Substitutions in a minibinder designed against a Eubacteriales sporulation protein

The target was a sporulation protein from Eubacteriales, or possibly one domain of it.

Target sequence: MPQKPCGLVIENRKKAVLTGVKEVDRFDETAVVLETWGGRLTLTGSGLHVSALQLEEGKLLVDGDIDGVQYEQGRARRRGGFLRRAIG

Starting binder sequence: SPPALEVVVRIWLDSKGIAVIDIRIKAKEEFRYLVEKRLLELAVLVGKGVSYENRKGNYEQIIRASPDDEETFRLVEETVEKIIDEVLN

Backbone model:
């Protein structure tokens, strides 16, 4: 694997090129939710659609009006931290 | 024994006269990559008007299209047939 197994390039807020995609969780015209080597990523906007796909290479292109990108924070780790406190 | 693949396709017209194509697929783990690939390829070919969800091998893809869009209906039919053939043959 390359040192940077995933990437996101956004061009003019109209096109997102994603690499390192492991799985597509869901999408509609307002959101695309992906599992990547860098974590779960949510792309938000309007008129979003998948315009190209090379899943074997983990590559996905999304067209539309892109408003935001959010990586999932470590909330599962905080739940696990609760359990560690209870045990000791 | 549980089947390798369960497929339901439902089509109706909404209140605005738009065709809604609801593809629901449940697939065993070994076929998830294949189903995902074929549904995403369909999404690329259709373009706009597609939503998609995968919940651990429970897939739902919804396509909204003009009822006169014969190409989209053909692509859906071909995709579903290809998935069935590739899983069960």
């Amino acid at each position: 694997m390359p040192q940077k197994p995933c990437g996101l390039v956004i061009e003019n807020r109209k096109k997102a090129v994603l690499t390192g995609v492991k799985e597509v969780d869901r999408f509609d015209e307002t959101a695309v939710v992906l599992e990547t080597w860098g974590g779960r990523l949510t792309l938000t906007g309007s008129g979003l659609h998948v315009s190209a796909l090379q899943l074997e290479e983990g590559k996905l292109l999304v067209d539309g009006d892109i408003d935001g990108v959010q990586y999932e924070q470590g909330r599962a780790r905080r739940r696990g931290g609760f359990l560690r406190r209870a045990i000791g | 024994s549980p089947p390798a693949l369960e497929v339901v396709v439902r089509i109706w017209l909404d209140s605005k006269g738009i065709a809604v194509i609801d593809i629901r697929i449940k697939a065993k783990e070994e076929f998830r990559y294949l189903v995902e690939k074929r549904l995403l390829e369909l999404a690329v070919l259709v373009g706009k008007g597609v939503s998609y969800e995968n919940r651990k091998g429970n897939y739902e893809q919804i396509i909204r299209a003009s009822p006169d869009d014969e190409e989209t209906f053909r692509l859906v039919e071909e995709t579903v047939e290809k998935i069935i053939d590739e899983v069960l043959n």

All structures and effects on binding were predicted computationally rather than measured.

1. Y33F+K37E+K48R+E53D was predicted to be strongly deleterious relative to the starting design, which remained the current lead. Binder Y33, K48 and E53 had rested against target L55, H49 and R26, respectively, and K37 had formed a salt bridge with target E56. The variant could not be placed reliably on the target. Reversing the charge opposite target E56 may have contributed, but that change was not isolated.

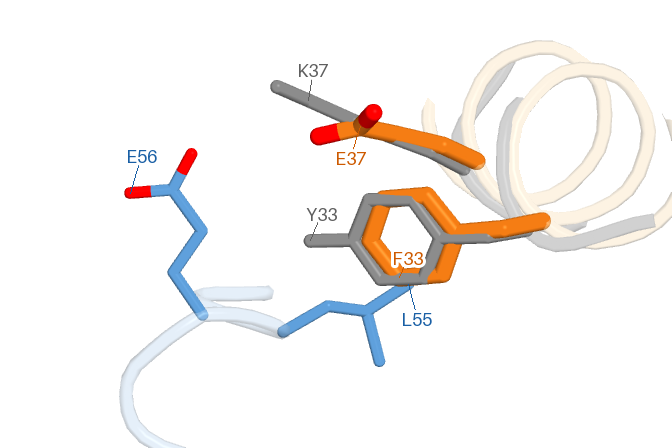
Binder K37E and Y33F near target L55 and E56, with old side chains in gray, new ones in orange and target residues in blue. Dashes in these pictures mark polar contacts in a single prediction; the discussion ignores those that don't recur across predictions.

2. Y33E+E36I+K37R was predicted to be neutral and was not adopted. Binder R37 kept the salt bridge with target E56 and touched target L55, while E33 and I36 made no persistent contact. Replacing E36 removed a like charge beside target E23 but sacrificed a hydrogen bond to the target V24 backbone, to which binder N54 now bonded. These effects may have offset one another.

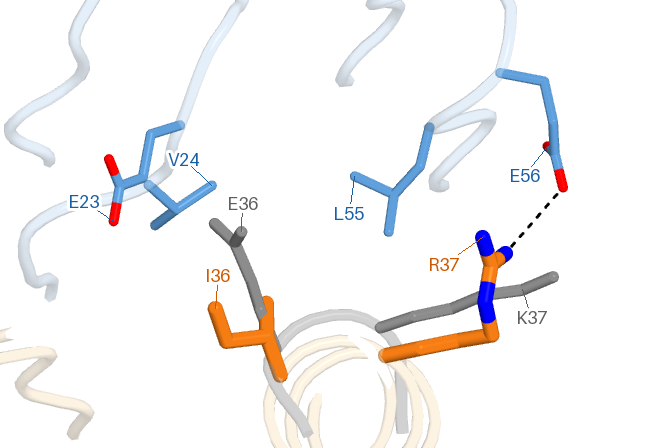
Binder K37R and E36I with target E23, V24, L55 and E56.

3. S51Y+Y52R+E53R gave a large predicted loss. In the current lead, this stretch of binder strand 3 lay along the target, with S51 against target D28 and E53 against target R26. Binder Y52 covered target V24, R26 and F27 and shared a backbone hydrogen bond with the last. No dependable complex emerged, perhaps because an aromatic ring was lost and two positive charges arrived near target R26.

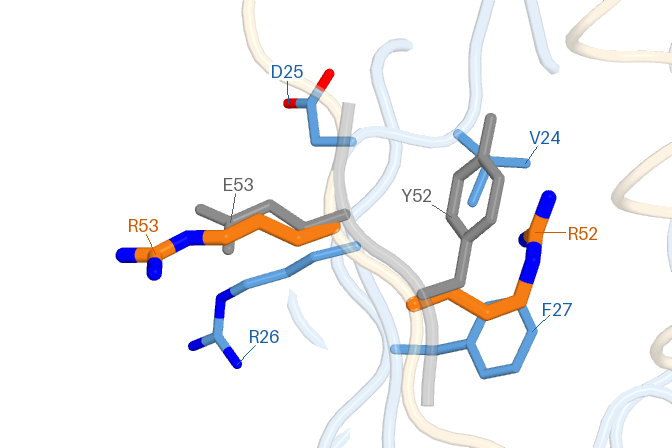
Binder Y52R and E53R, overlaid on the earlier pose, with target V24, D25, R26 and F27.

4. For K37E+A43K+K48E, a large loss was predicted, and the binding mode became uncertain. The substitutions reversed the binder charges facing target E56 and H49 and put a long, charged lysine where A43 had met the ring of target F27. Either repulsion or crowding could have been responsible.

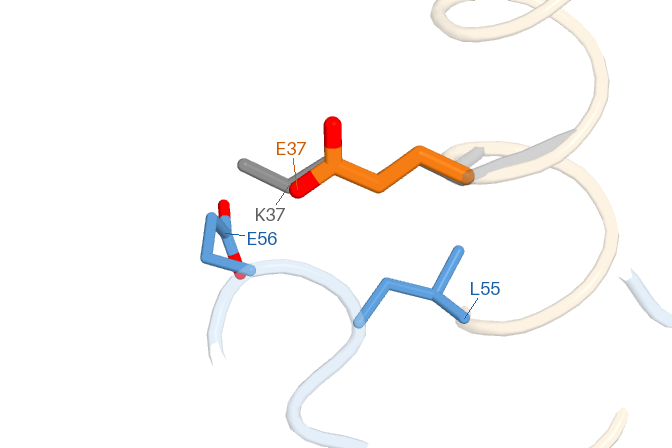
Binder K37E, overlaid on the earlier pose, with target L55 and E56.

5. E36D+A43G+S51Q+E53H was predicted to be highly deleterious, leaving no well-defined complex. Aspartate retained the negative charge near target E23 but may have been too short to reach the target V24 backbone. Glycine removed the methyl group that met target F27 and could have loosened binder helix 1. The changes opposite target D28 and R26 could not be judged separately.

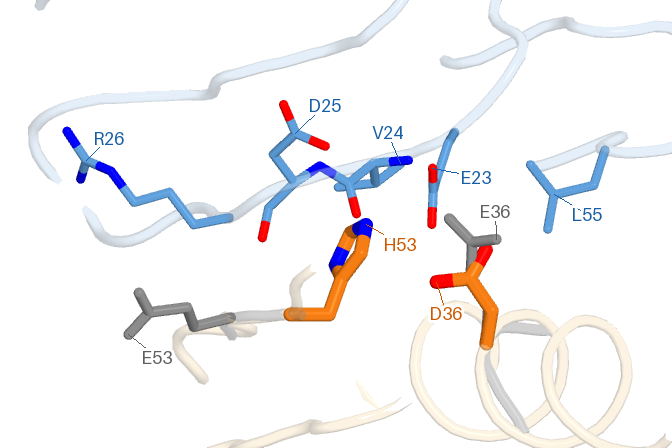
Binder E36D and E53H, overlaid on the earlier pose, with target E23, V24, D25, R26 and L55.

6. A43L+K48A+Y52F produced a large predicted loss, with no reliable placement of the binder. Binder A43 and Y52 had both contacted target F27, where the bulkier leucine may not have fitted. The variant also lacked the tyrosine hydroxyl and the long side chain that had lain against target H49, so the cause remained open.

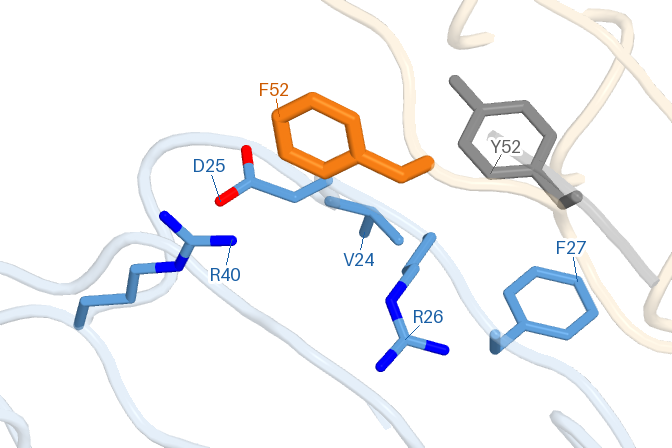
Binder Y52F, overlaid on the earlier pose, with target V24, D25, R26, F27 and R40.

7. E41D+K48I was predicted to be strongly deleterious. Binder E41 had only grazed target L53, and K48, in a loop, had leaned on target H49. These modest contacts did not explain why the variant lacked a settled pose, although aspartate is generally less suited to a helix than glutamate.

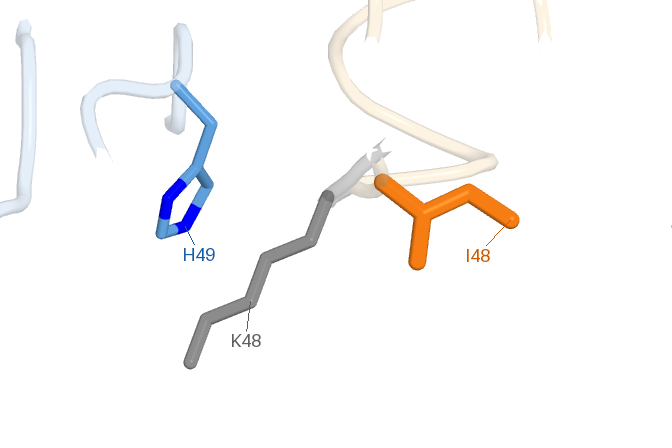
Binder K48I, overlaid on the earlier pose, with target H49.

8. E30R+E36Q+D69N gave a large predicted gain and became the current lead. Binder Q36 kept the hydrogen bond to the target V24 backbone without placing a negative charge beside target E23. That glutamate gained salt bridges with binder R32 and K56, though it lost its hydrogen bond with binder N54. Binder positions 30 and 69 made no lasting contact before or after. Relief of repulsion with the hydrogen bond intact was a plausible explanation, but all three substitutions made the binder less negative, and none was tested alone.

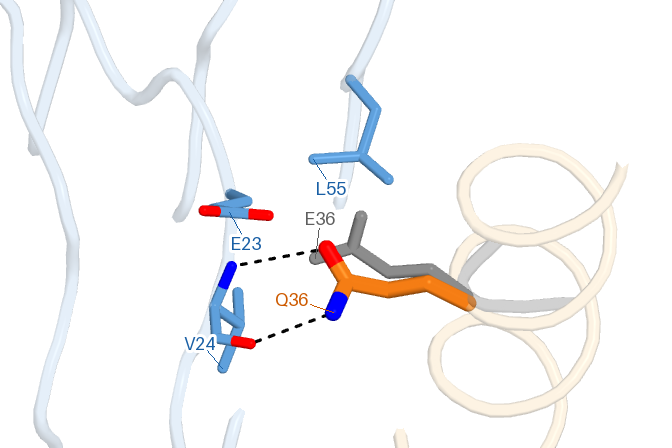
Binder E36Q with target E23, V24 and L55.

9. With L40I+V50K, the prediction was a large loss. Binder L40 had nestled among target V24, F27 and L53, and binder V50 had also met target F27. The variant had no trustworthy pose, suggesting that this hydrophobic patch poorly accommodated a β-branched side chain on the helix, a nearby charge, or both.

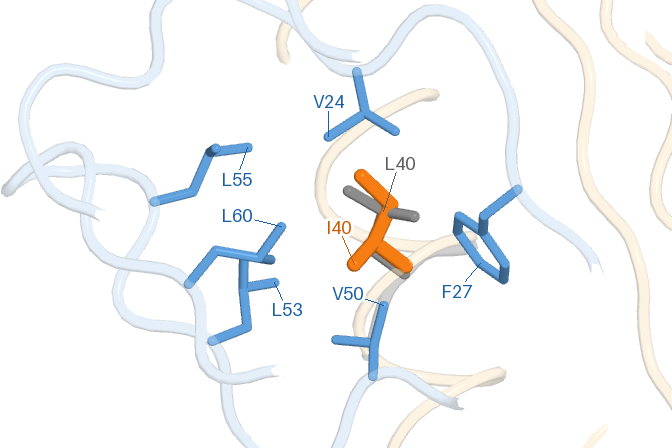
Binder L40I with target V24, F27, V50, L53, L55 and L60.

10. K37Y+E41I+K48E+Y52D was predicted to be severely deleterious, and no clear binding mode remained. The variant removed the salt-bridge partner of target E56 and altered the side chains beside target L53 and H49. It also replaced the ring lying on target V24, D25 and F27 with a short carboxylate, probably a poor match for a surface both hydrophobic and acidic.

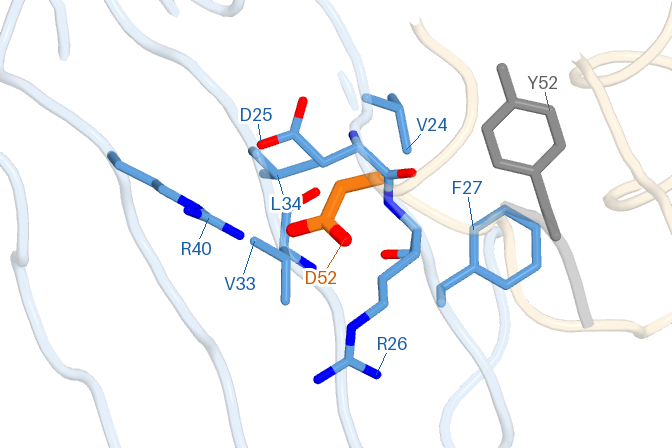
Binder Y52D, overlaid on the earlier pose, with target residues including V24, D25, R26 and F27.

11. A27R+I84R was predicted to be beneficial and was carried forward into the current lead. Neither position, in binder strand 2 and helix 2, held a steady contact before or after. Elsewhere, target E23 gained packing from binder Q36 and a hydrogen bond from N54 but lost its salt bridge with K56. Binder Y52 regained target R26, while Q36 and L40 ceased to pack against target V24 and F27, respectively. These shifts did not clearly explain the gain; added positive charge may have suited the acidic site.

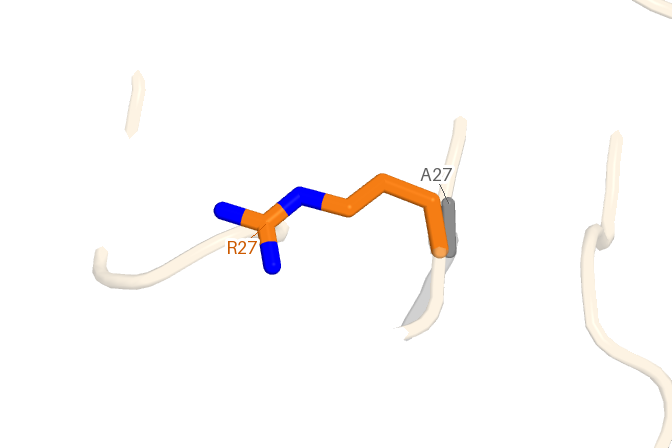
Binder A27R, with no target residue close enough to be drawn.

12. F31V+N54I+V76A resulted in a predicted loss. Binder I54 preserved the backbone pairing with target D25 but could only rest against target E23, to which asparagine had donated a hydrogen bond. Nearby packing also shifted, with binder Y52 leaving target R26. Losing the polar contact may have mattered, as may the smaller side chains at binder positions 31 and 76, which did not engage the target.

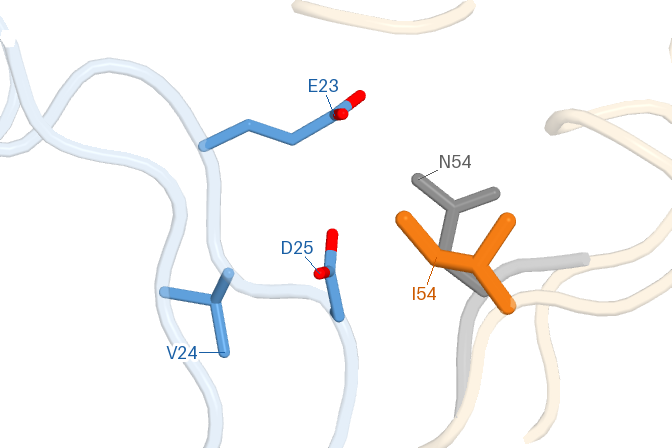
Binder N54I with target E23, V24 and D25.

13. A4L+Q36W+S66D was predicted to be deleterious. Binder W36 spread across target K22, E23 and L55 but lacked the hydrogen bond to the target V24 backbone, and the salt bridge from binder K37 to target E56 disappeared. Broader packing apparently did not compensate, although the two loop substitutions, which made no stable target contact, may also have contributed.

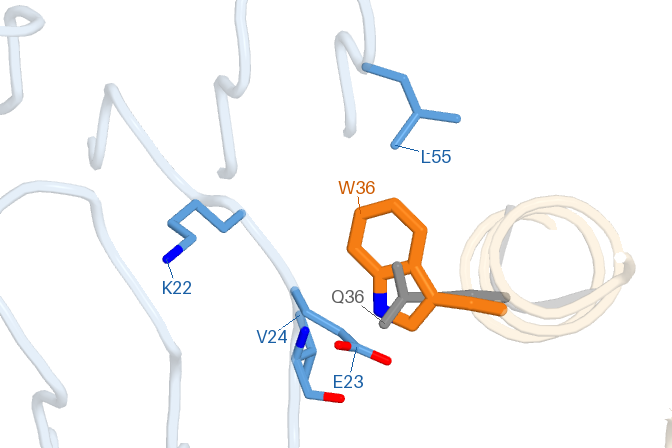
Binder Q36W with target K22, E23, V24 and L55.

14. V44L+K48I+V50L led to a predicted loss. Each new side chain kept the old partners: binder L44 met target V50, S51 and A52, I48 met target H49, and L50 met target F27. Binder Y52 lost target R26, whereas L40, G49 and K56 gained contacts with target F27, E29 and D25, respectively. The contacts did not account for the result, though the larger leucines may have fitted less well than valines.

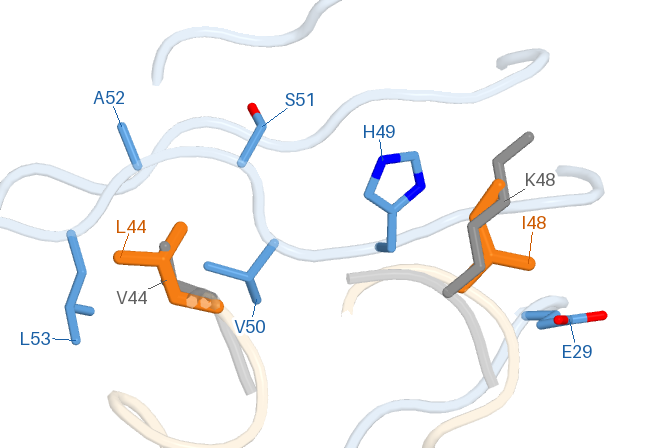
Binder V44L and K48I with target E29, H49, V50, S51, A52 and L53.

15. L40F+K48R+G49S+Y52I was predicted to be strongly deleterious, and the binder's position became ill-defined. Binder L40 had contacted target V24, L53 and L55, while Y52 had spanned target V24 through F27. Reshaping both side chains may have spoiled the hydrophobic fit, and replacing G49 could have strained the binder loop near target E29 and H49.

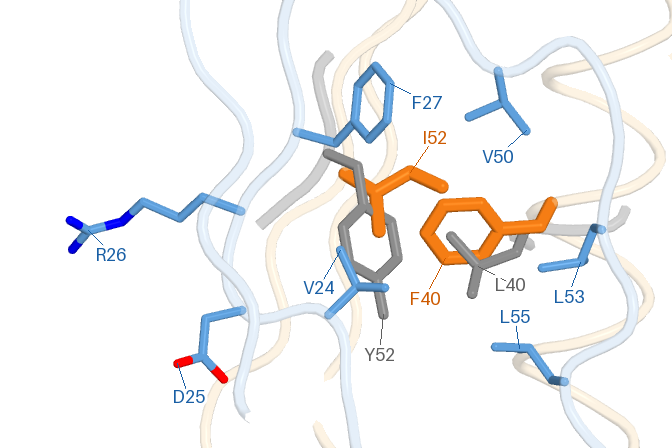
Binder L40F and Y52I with target V24, D25, R26, F27, V50, L53 and L55.

16. A4L+D22E+R30K+D68K yielded a predicted gain and became the current lead. None of these positions engaged the target consistently before or after. Binder K56 nevertheless gained salt bridges with target D25 and E35, and L40 recovered target F27, while Y52 lost its packing against target D25 and R26. Any benefit was presumably indirect, perhaps arising from the further increase in positive charge.

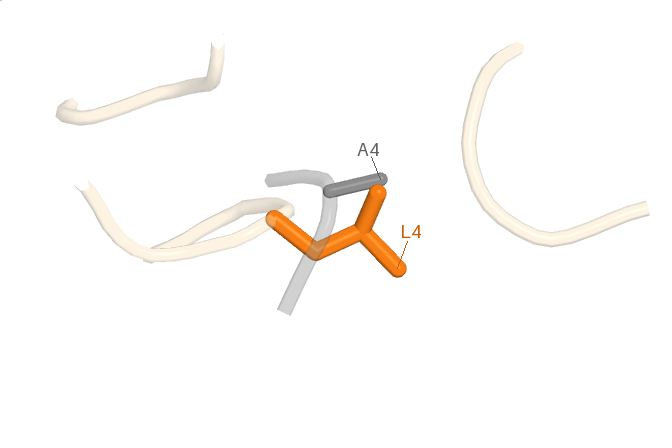
Binder A4L, with no target residue near enough to be shown.

17. R32V+A43G+Y52R+N54Q brought a large predicted loss and was not retained. Binder R32 and N54 had held target E23 through a salt bridge and a hydrogen bond, and A43 and Y52 had both touched target F27. No credible pose was obtained, possibly because polar and hydrophobic anchors were disturbed together.

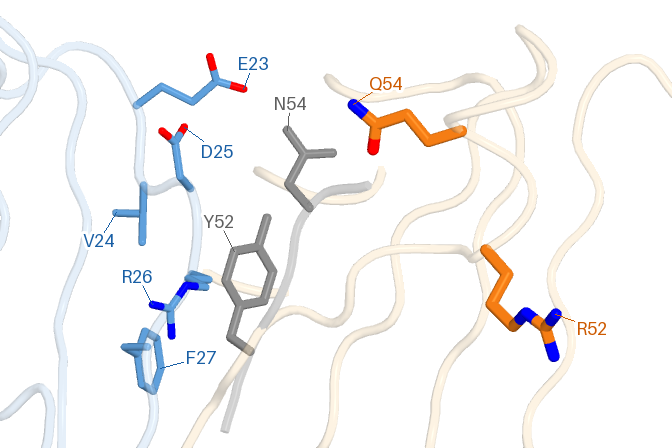
Binder Y52R and N54Q, overlaid on the earlier pose, with target E23, V24, D25, R26 and F27.

The best design overall was variant 16, a large predicted gain over the start. It carried A4L+D22E+A27R+E30K+E36Q+D68K+D69N+I84R, and of these positions only 36 contacted the target steadily.

Final binder sequence: SPPLLEVVVRIWLDSKGIAVIEIRIKRKEKFRYLVQKRLLELAVLVGKGVSYENRKGNYEQIIRASPKNEETFRLVEETVEKIRDEVLN

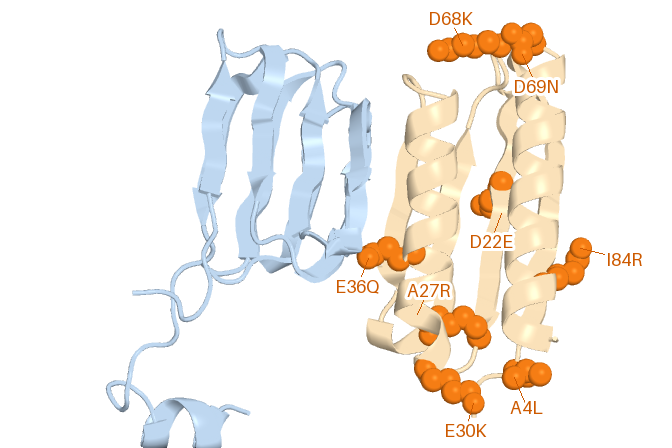
The final complex, with the target in pale blue, the binder in pale orange and side chains that differ from the start as orange spheres.

The predictions favored a binder whose strand 3 paired with the backbone of target F27 and D25 through Y52 and N54, beside a closely fitted hydrophobic patch. That patch used binder leucine 40 against target V24, F27, L53 and L55, and valine 44 against target V50 through A52. A small alanine at 43, valine at 50 and tyrosine at 52 gathered around target F27. Binder K48, S51 and E53 added contacts with target H49, D28 and R26.

Around the patch, the predictions favored neutral hydrogen-bonding amides at binder positions 36 and 54, and basic side chains at 32 and 56 facing target E23, D25 and E35. Every predicted gain also made the binder's net charge more positive. A basic residue at binder position 37 appeared the safer choice, although its salt bridge with target E56 was not among the final contacts.

Because substitutions were always combined, these preferences remained inferences. The predictions argued against acidic side chains facing target E23 or E56, against giving up the hydrogen bonds at binder positions 36 and 54, and against charged, bulkier or reshaped side chains in the hydrophobic patch.